Student: A histidine in a loop of this target, a helix-turn-helix domain protein, meets three light-chain side chains of an antibody Fv at once.

The target is: MRKASENIRAILAENIRNFRHKKNFSQEELAEKCGLHRTYIGSVERGERNVTLSTLEVLASTLGVSVPELLSKDARP

The starting Fv is: VH: QVQLVQSGAEVKKPGASVKVSCKASGYKFTDYYIHWVRQAPGQGLEWMGYIDPEDGSTKYAQNFQDRVTMTRDTSISTAYMELSRLRSDDTAVYYCARTFGPGITTVGMAYWGQGTTVTVSS VL: DIVMSQSPSSLSASVGDRVTITCKSSQSLLYEEFDDNALAWYQQKPGKSPKLLINWASKRKSGVPDRFSGSGSGTDFTLTISSLQPEDFATYYCQQSLKGTTFGQGTKLEIK

What surrounds that histidine?

Tutor: Target H37 touches light F34, D36 and W56, while heavy CDR-H1 and CDR-H3 cover the target around E32 and from S54 to V58. Numbering is sequential along each chain. All structures and outcomes here are computed predictions, and real binding may differ.

Student: The first candidate combines heavy F100L and P102I in CDR-H3. The phenylalanine rests against target E32 and G35, the proline against L36, T55 and V58. Would ordering it give me a better binder?

Tutor: No, a far worse one is predicted, so the start remains our baseline. No reliable pose emerges, and the two changes can't be judged separately.

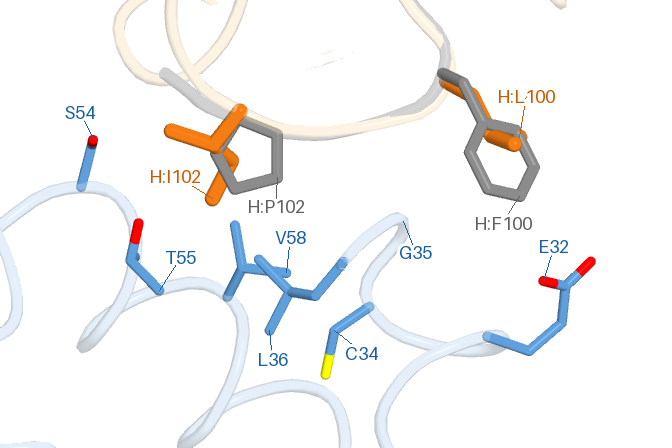
Heavy F100L and P102I overlaid on the earlier pose near target E32, G35, L36 and V58, with old side chains gray, new ones orange and target residues blue. Throughout, dashed lines are the polar contacts of just the one model drawn; the text goes by what most predictions agree on, which may be fewer bonds.

Student: Next are heavy D31N and F100Y. The CDR-H1 aspartate touches target S54, E57 and V58, and the ring meets E32 and G35. Is the pair deleterious to binding?

Tutor: No, it is predicted to be advantageous and becomes the baseline. Heavy N31 hydrogen-bonds to target E57, and heavy Y100 to the backbone of target E32. Removing a negative charge beside E57 plausibly helps, though this pair alone can't show that.

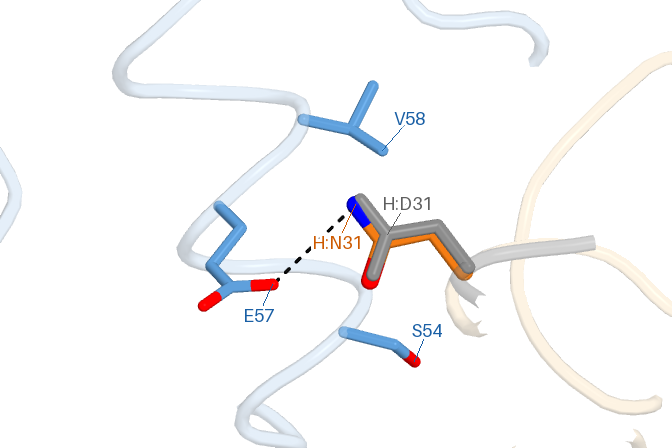
Heavy D31N beside target S54, E57 and V58.

Student: In CDR-L1, light E33 forms a salt bridge with target R49, and light F34 lies against target H37, T39 and Y40. Do light E33D and F34R favor or disfavor complex formation?

Tutor: They strongly disfavor it in the prediction, leaving no dependable pose. The shorter acid may miss target R49, or the new arginine may repel it.

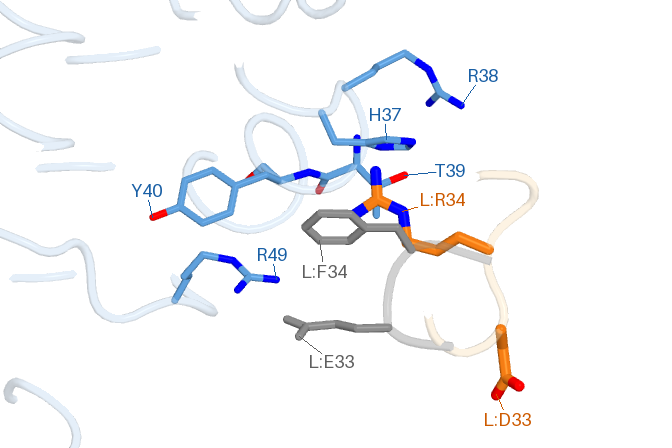
Light E33D and F34R overlaid on the earlier pose near target H37, Y40 and R49.

Student: Heavy Y100R replaces the ring that touches target G35 and bonds to the E32 backbone. Where does it stand against the baseline?

Tutor: Far behind in predicted binding, with no settled placement. Although target E32 is acidic, this spot seems to suit an aromatic ring better than a flexible positive side chain.

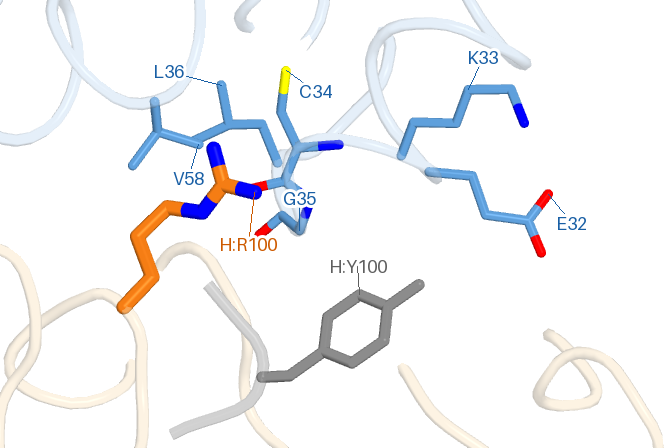
Heavy Y100R overlaid on the earlier pose near target E32, K33 and G35.

Student: Heavy K28 in CDR-H1 leans on target E57 and forms a salt bridge with it. Would heavy K28S give me a better binder?

Tutor: No, an equivalent one is expected, so the lysine stays. Serine only grazes target E57, suggesting that the bridge adds little overall.

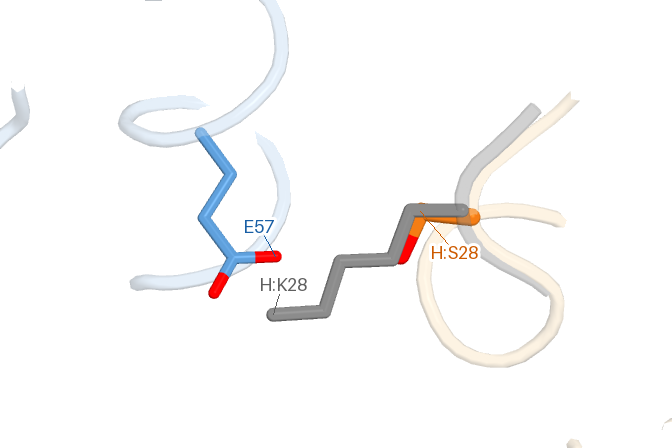
Heavy K28S beside target E57.

Student: Heavy P102W and light F34H change the proline on target L36, T55 and V58 and the ring on target H37, T39 and Y40. Are they deleterious?

Tutor: Yes, severely, by prediction, and the complex has no convincing arrangement. Tryptophan may be too bulky or histidine too polar, but neither is tested alone.

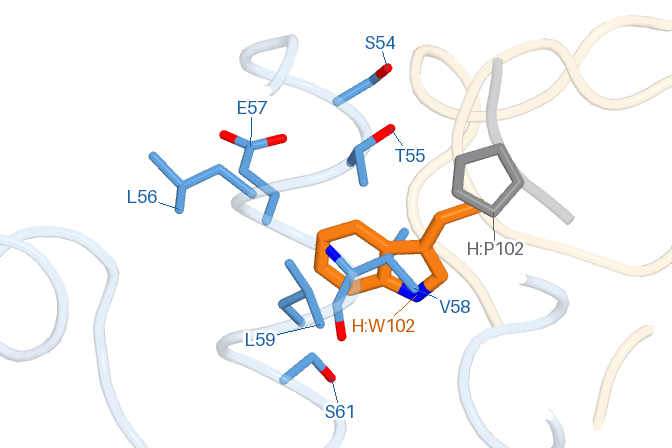
Heavy P102W overlaid on the earlier pose near target S54, T55 and V58.

Student: Take heavy N31Y with P102V. The asparagine bonds to target E57 and touches S54 and V58, while the proline contacts L36, T55 and V58. Is complex formation favored or disfavored?

Tutor: Heavily disfavored, as modelled. Without a trustworthy pose, the contacts can't tell us which change is responsible.

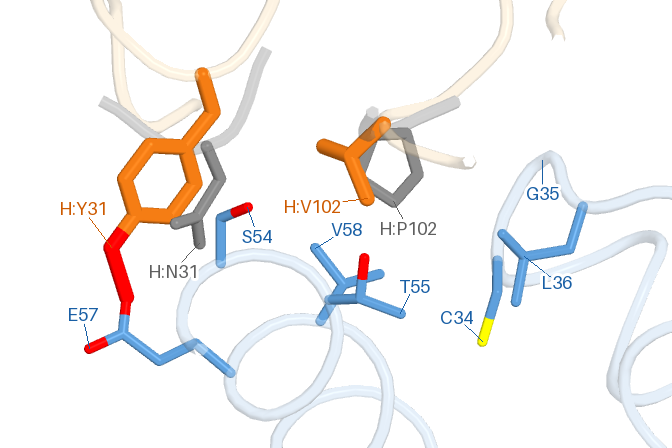
Heavy N31Y and P102V near target L36, T55, E57 and V58.

Student: Heavy Y100F removes the hydroxyl from the tyrosine that bonds to the target E32 backbone and touches G35. Where does this candidate stand?

Tutor: Ahead in predicted binding, making it the new baseline. Phenylalanine again sits against target E32 and G35. Perhaps the hydrogen bond doesn't repay the cost of stripping water from the hydroxyl. Only heavy D31N now differs from the start, so it earns the credit for the earlier gain.

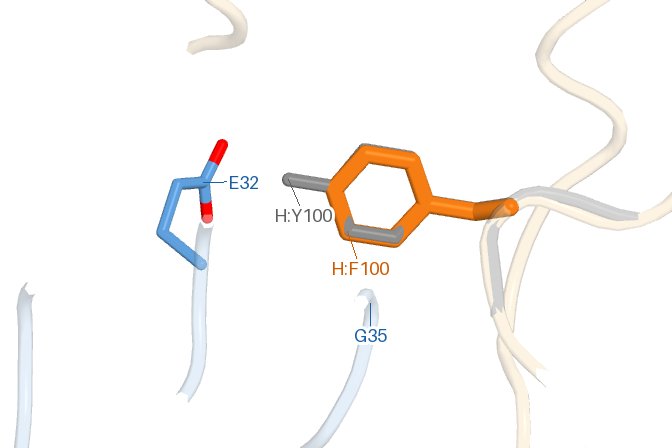
Heavy Y100F beside target E32 and G35.

Student: Heavy F100Y and light F34Y add hydroxyls to two rings, one on target E32 and G35, the other on H37, T39 and Y40. Would ordering that improve my binder?

Tutor: No, it is predicted to be worse. Heavy Y100 regains its backbone bond, but light Y34 keeps only target H37 and Y40, and light K59 loses a salt bridge with target E28. Since heavy Y100 already trails phenylalanine, the light change's own effect is unclear.

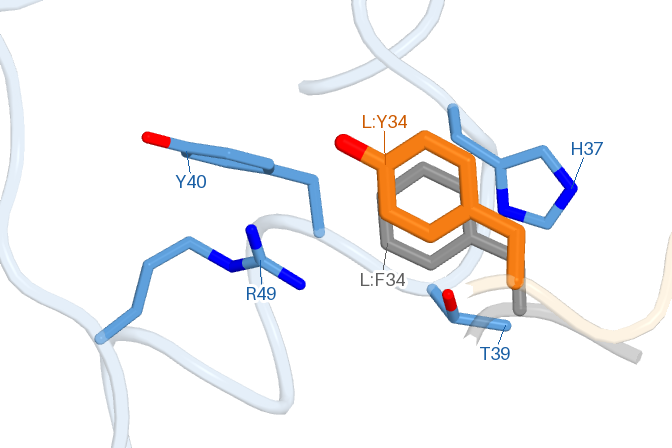
Light F34Y among target H37, T39, Y40 and R49.

Student: Heavy G101 in CDR-H3 just brushes target C34 and G35. Is heavy G101I deleterious?

Tutor: Yes, the computed loss is large, and no clear binding mode remains. There may be no room for a side chain, or the loop may need backbone angles that glycine adopts most easily.

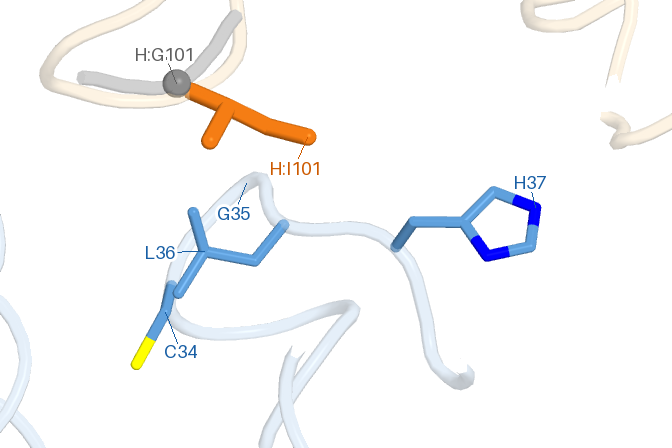
Heavy G101I overlaid on the earlier pose near target C34, G35 and L36.

Student: Now heavy N31Y comes alone, replacing the amide that bonds to target E57 and touches S54 and V58. Does it favor or disfavor the complex?

Tutor: It disfavors it in the prediction. Tyrosine keeps those contacts, but heavy K28 loses its packing and salt bridge with target E57, and heavy Y32 leaves target V58. The larger ring probably displaces its neighbors.

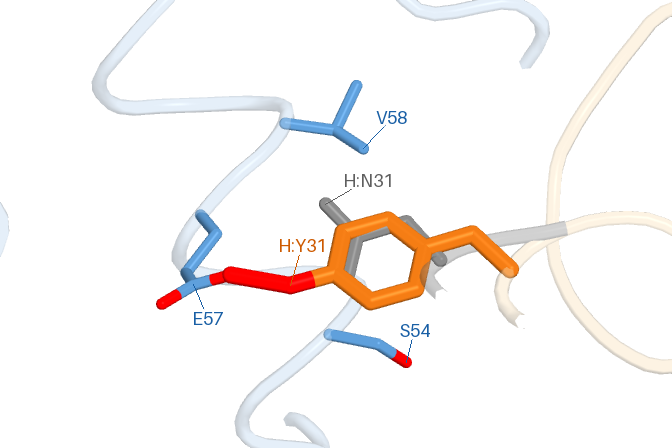
Heavy N31Y beside target S54, E57 and V58.

Student: Heavy G101Y puts a ring where glycine skims target C34 and G35. Where does that stand relative to the baseline?

Tutor: Far behind, as computed, with its placement uncertain. A branched side chain and an aromatic one fare alike, which suggests that glycine matters for its smallness or flexibility despite its faint contacts.

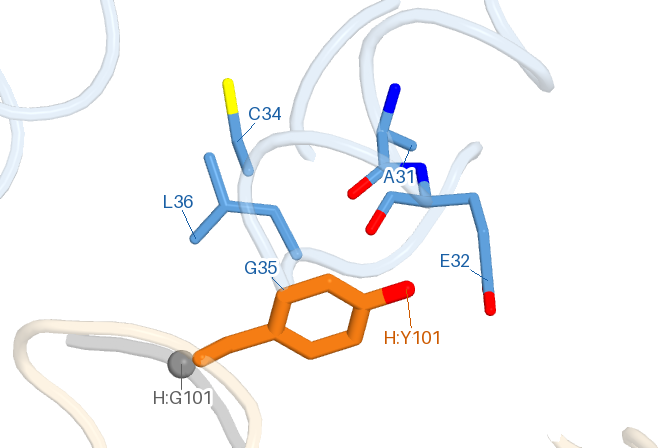
Heavy G101Y overlaid on the earlier pose near target E32, C34 and G35.

Student: Heavy F100H puts a different ring in place of the one on target E32 and G35. Would I get a better binder?

Tutor: No, a much worse one is expected. Histidine still reaches target G35 but loses E32. Taken with tyrosine and arginine, that points to a preference for a large nonpolar ring.

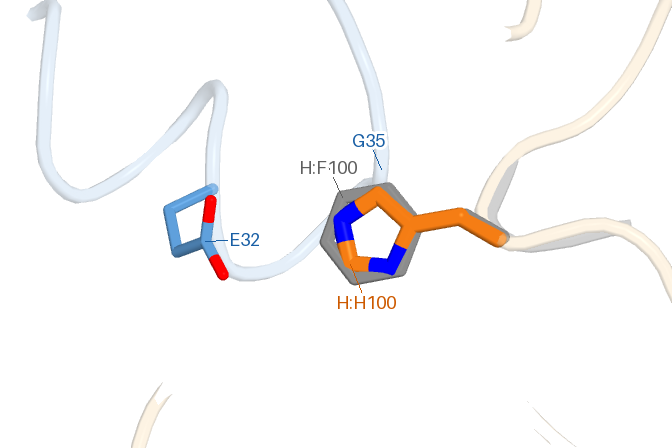
Heavy F100H beside target E32 and G35.

Student: Light F34 covers target H37, T39 and Y40, and light W56 in CDR-L2 also presses on that histidine. Is light F34E with W56R deleterious?

Tutor: Yes, predicted binding falls sharply, with no credible pose. Trading both rings for charges probably dismantles the packing around target H37, though each change's share is unknown.

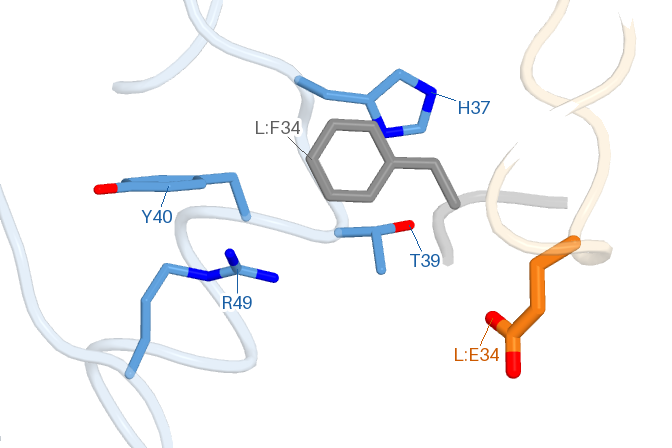
Light F34E overlaid on the earlier pose near target H37, T39 and Y40.

Student: Light D36 in CDR-L1 touches target H37 and hydrogen-bonds to it. Is complex formation favored or disfavored by light D36L?

Tutor: Strongly disfavored in the prediction, and the Fv finds no definite position. Leucine can't make that bond, and it removes a negative charge near target R38. Either loss could matter.

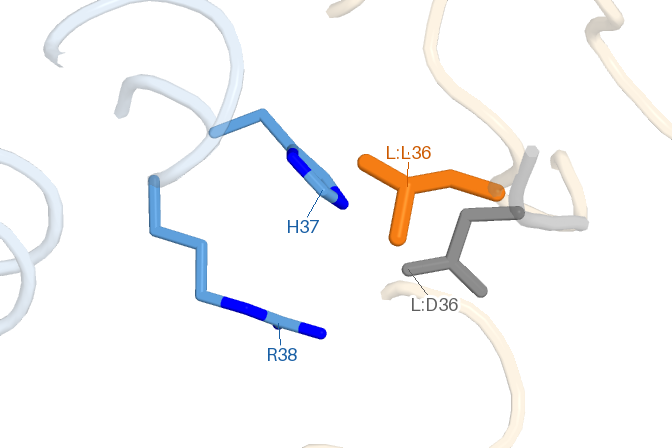
Light D36L overlaid on the earlier pose near target H37 and R38.

Student: Heavy G103 in CDR-H3 has no consistent contact with the target. Where does heavy G103E stand against the baseline?

Tutor: Ahead in predicted binding, so it is kept. Glutamate hydrogen-bonds to target Y40, T52 and T55 and lies against Y40. Heavy N31 also gains a bond to target S54 while losing touch with V58. The likely benefit is a carboxylate reaching a cluster of hydroxyls that glycine leaves unused.

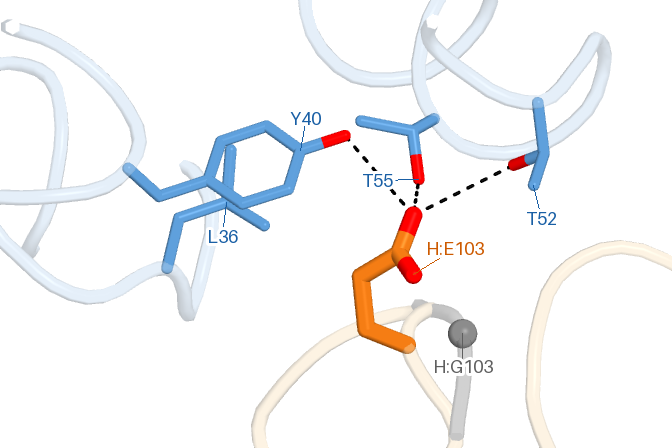
Heavy G103E among target L36, Y40, T52 and T55.

Student: Which candidate is best overall?

Tutor: The one carrying heavy D31N and G103E, which has a confidently modelled interface and is predicted to bind far better than the start.

Its sequence is: VH: QVQLVQSGAEVKKPGASVKVSCKASGYKFTNYYIHWVRQAPGQGLEWMGYIDPEDGSTKYAQNFQDRVTMTRDTSISTAYMELSRLRSDDTAVYYCARTFGPEITTVGMAYWGQGTTVTVSS VL: DIVMSQSPSSLSASVGDRVTITCKSSQSLLYEEFDDNALAWYQQKPGKSPKLLINWASKRKSGVPDRFSGSGSGTDFTLTISSLQPEDFATYYCQQSLKGTTFGQGTKLEIK

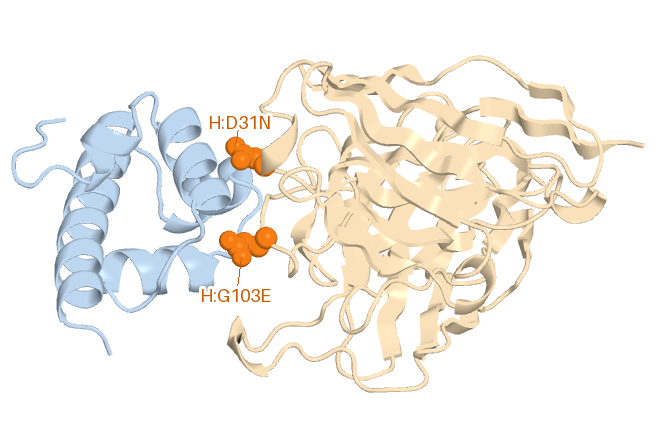
The whole final complex, with the target pale blue, the binder pale orange, and heavy D31N and G103E as orange spheres.

Student: So what does this target want from a binder?

Tutor: In CDR-H3, the predictions favor a nonpolar ring at heavy 100 against target E32 and G35, glycine at heavy 101, and glutamate at heavy 103 for the hydroxyls of target Y40, T52 and T55. They also favor a small neutral amide at heavy 31 beside target E57, and aspartate at light 36 for target H37. Heavy 28 tolerates serine.

Heavy P102, the rings of light F34 and W56, and the acid of light E33 look worth keeping, although that evidence comes only from paired changes. The predictions argue against polar or charged replacements at heavy 100, bulk at heavy 101, an acid or a large ring at heavy 31, and a nonpolar side chain at light 36.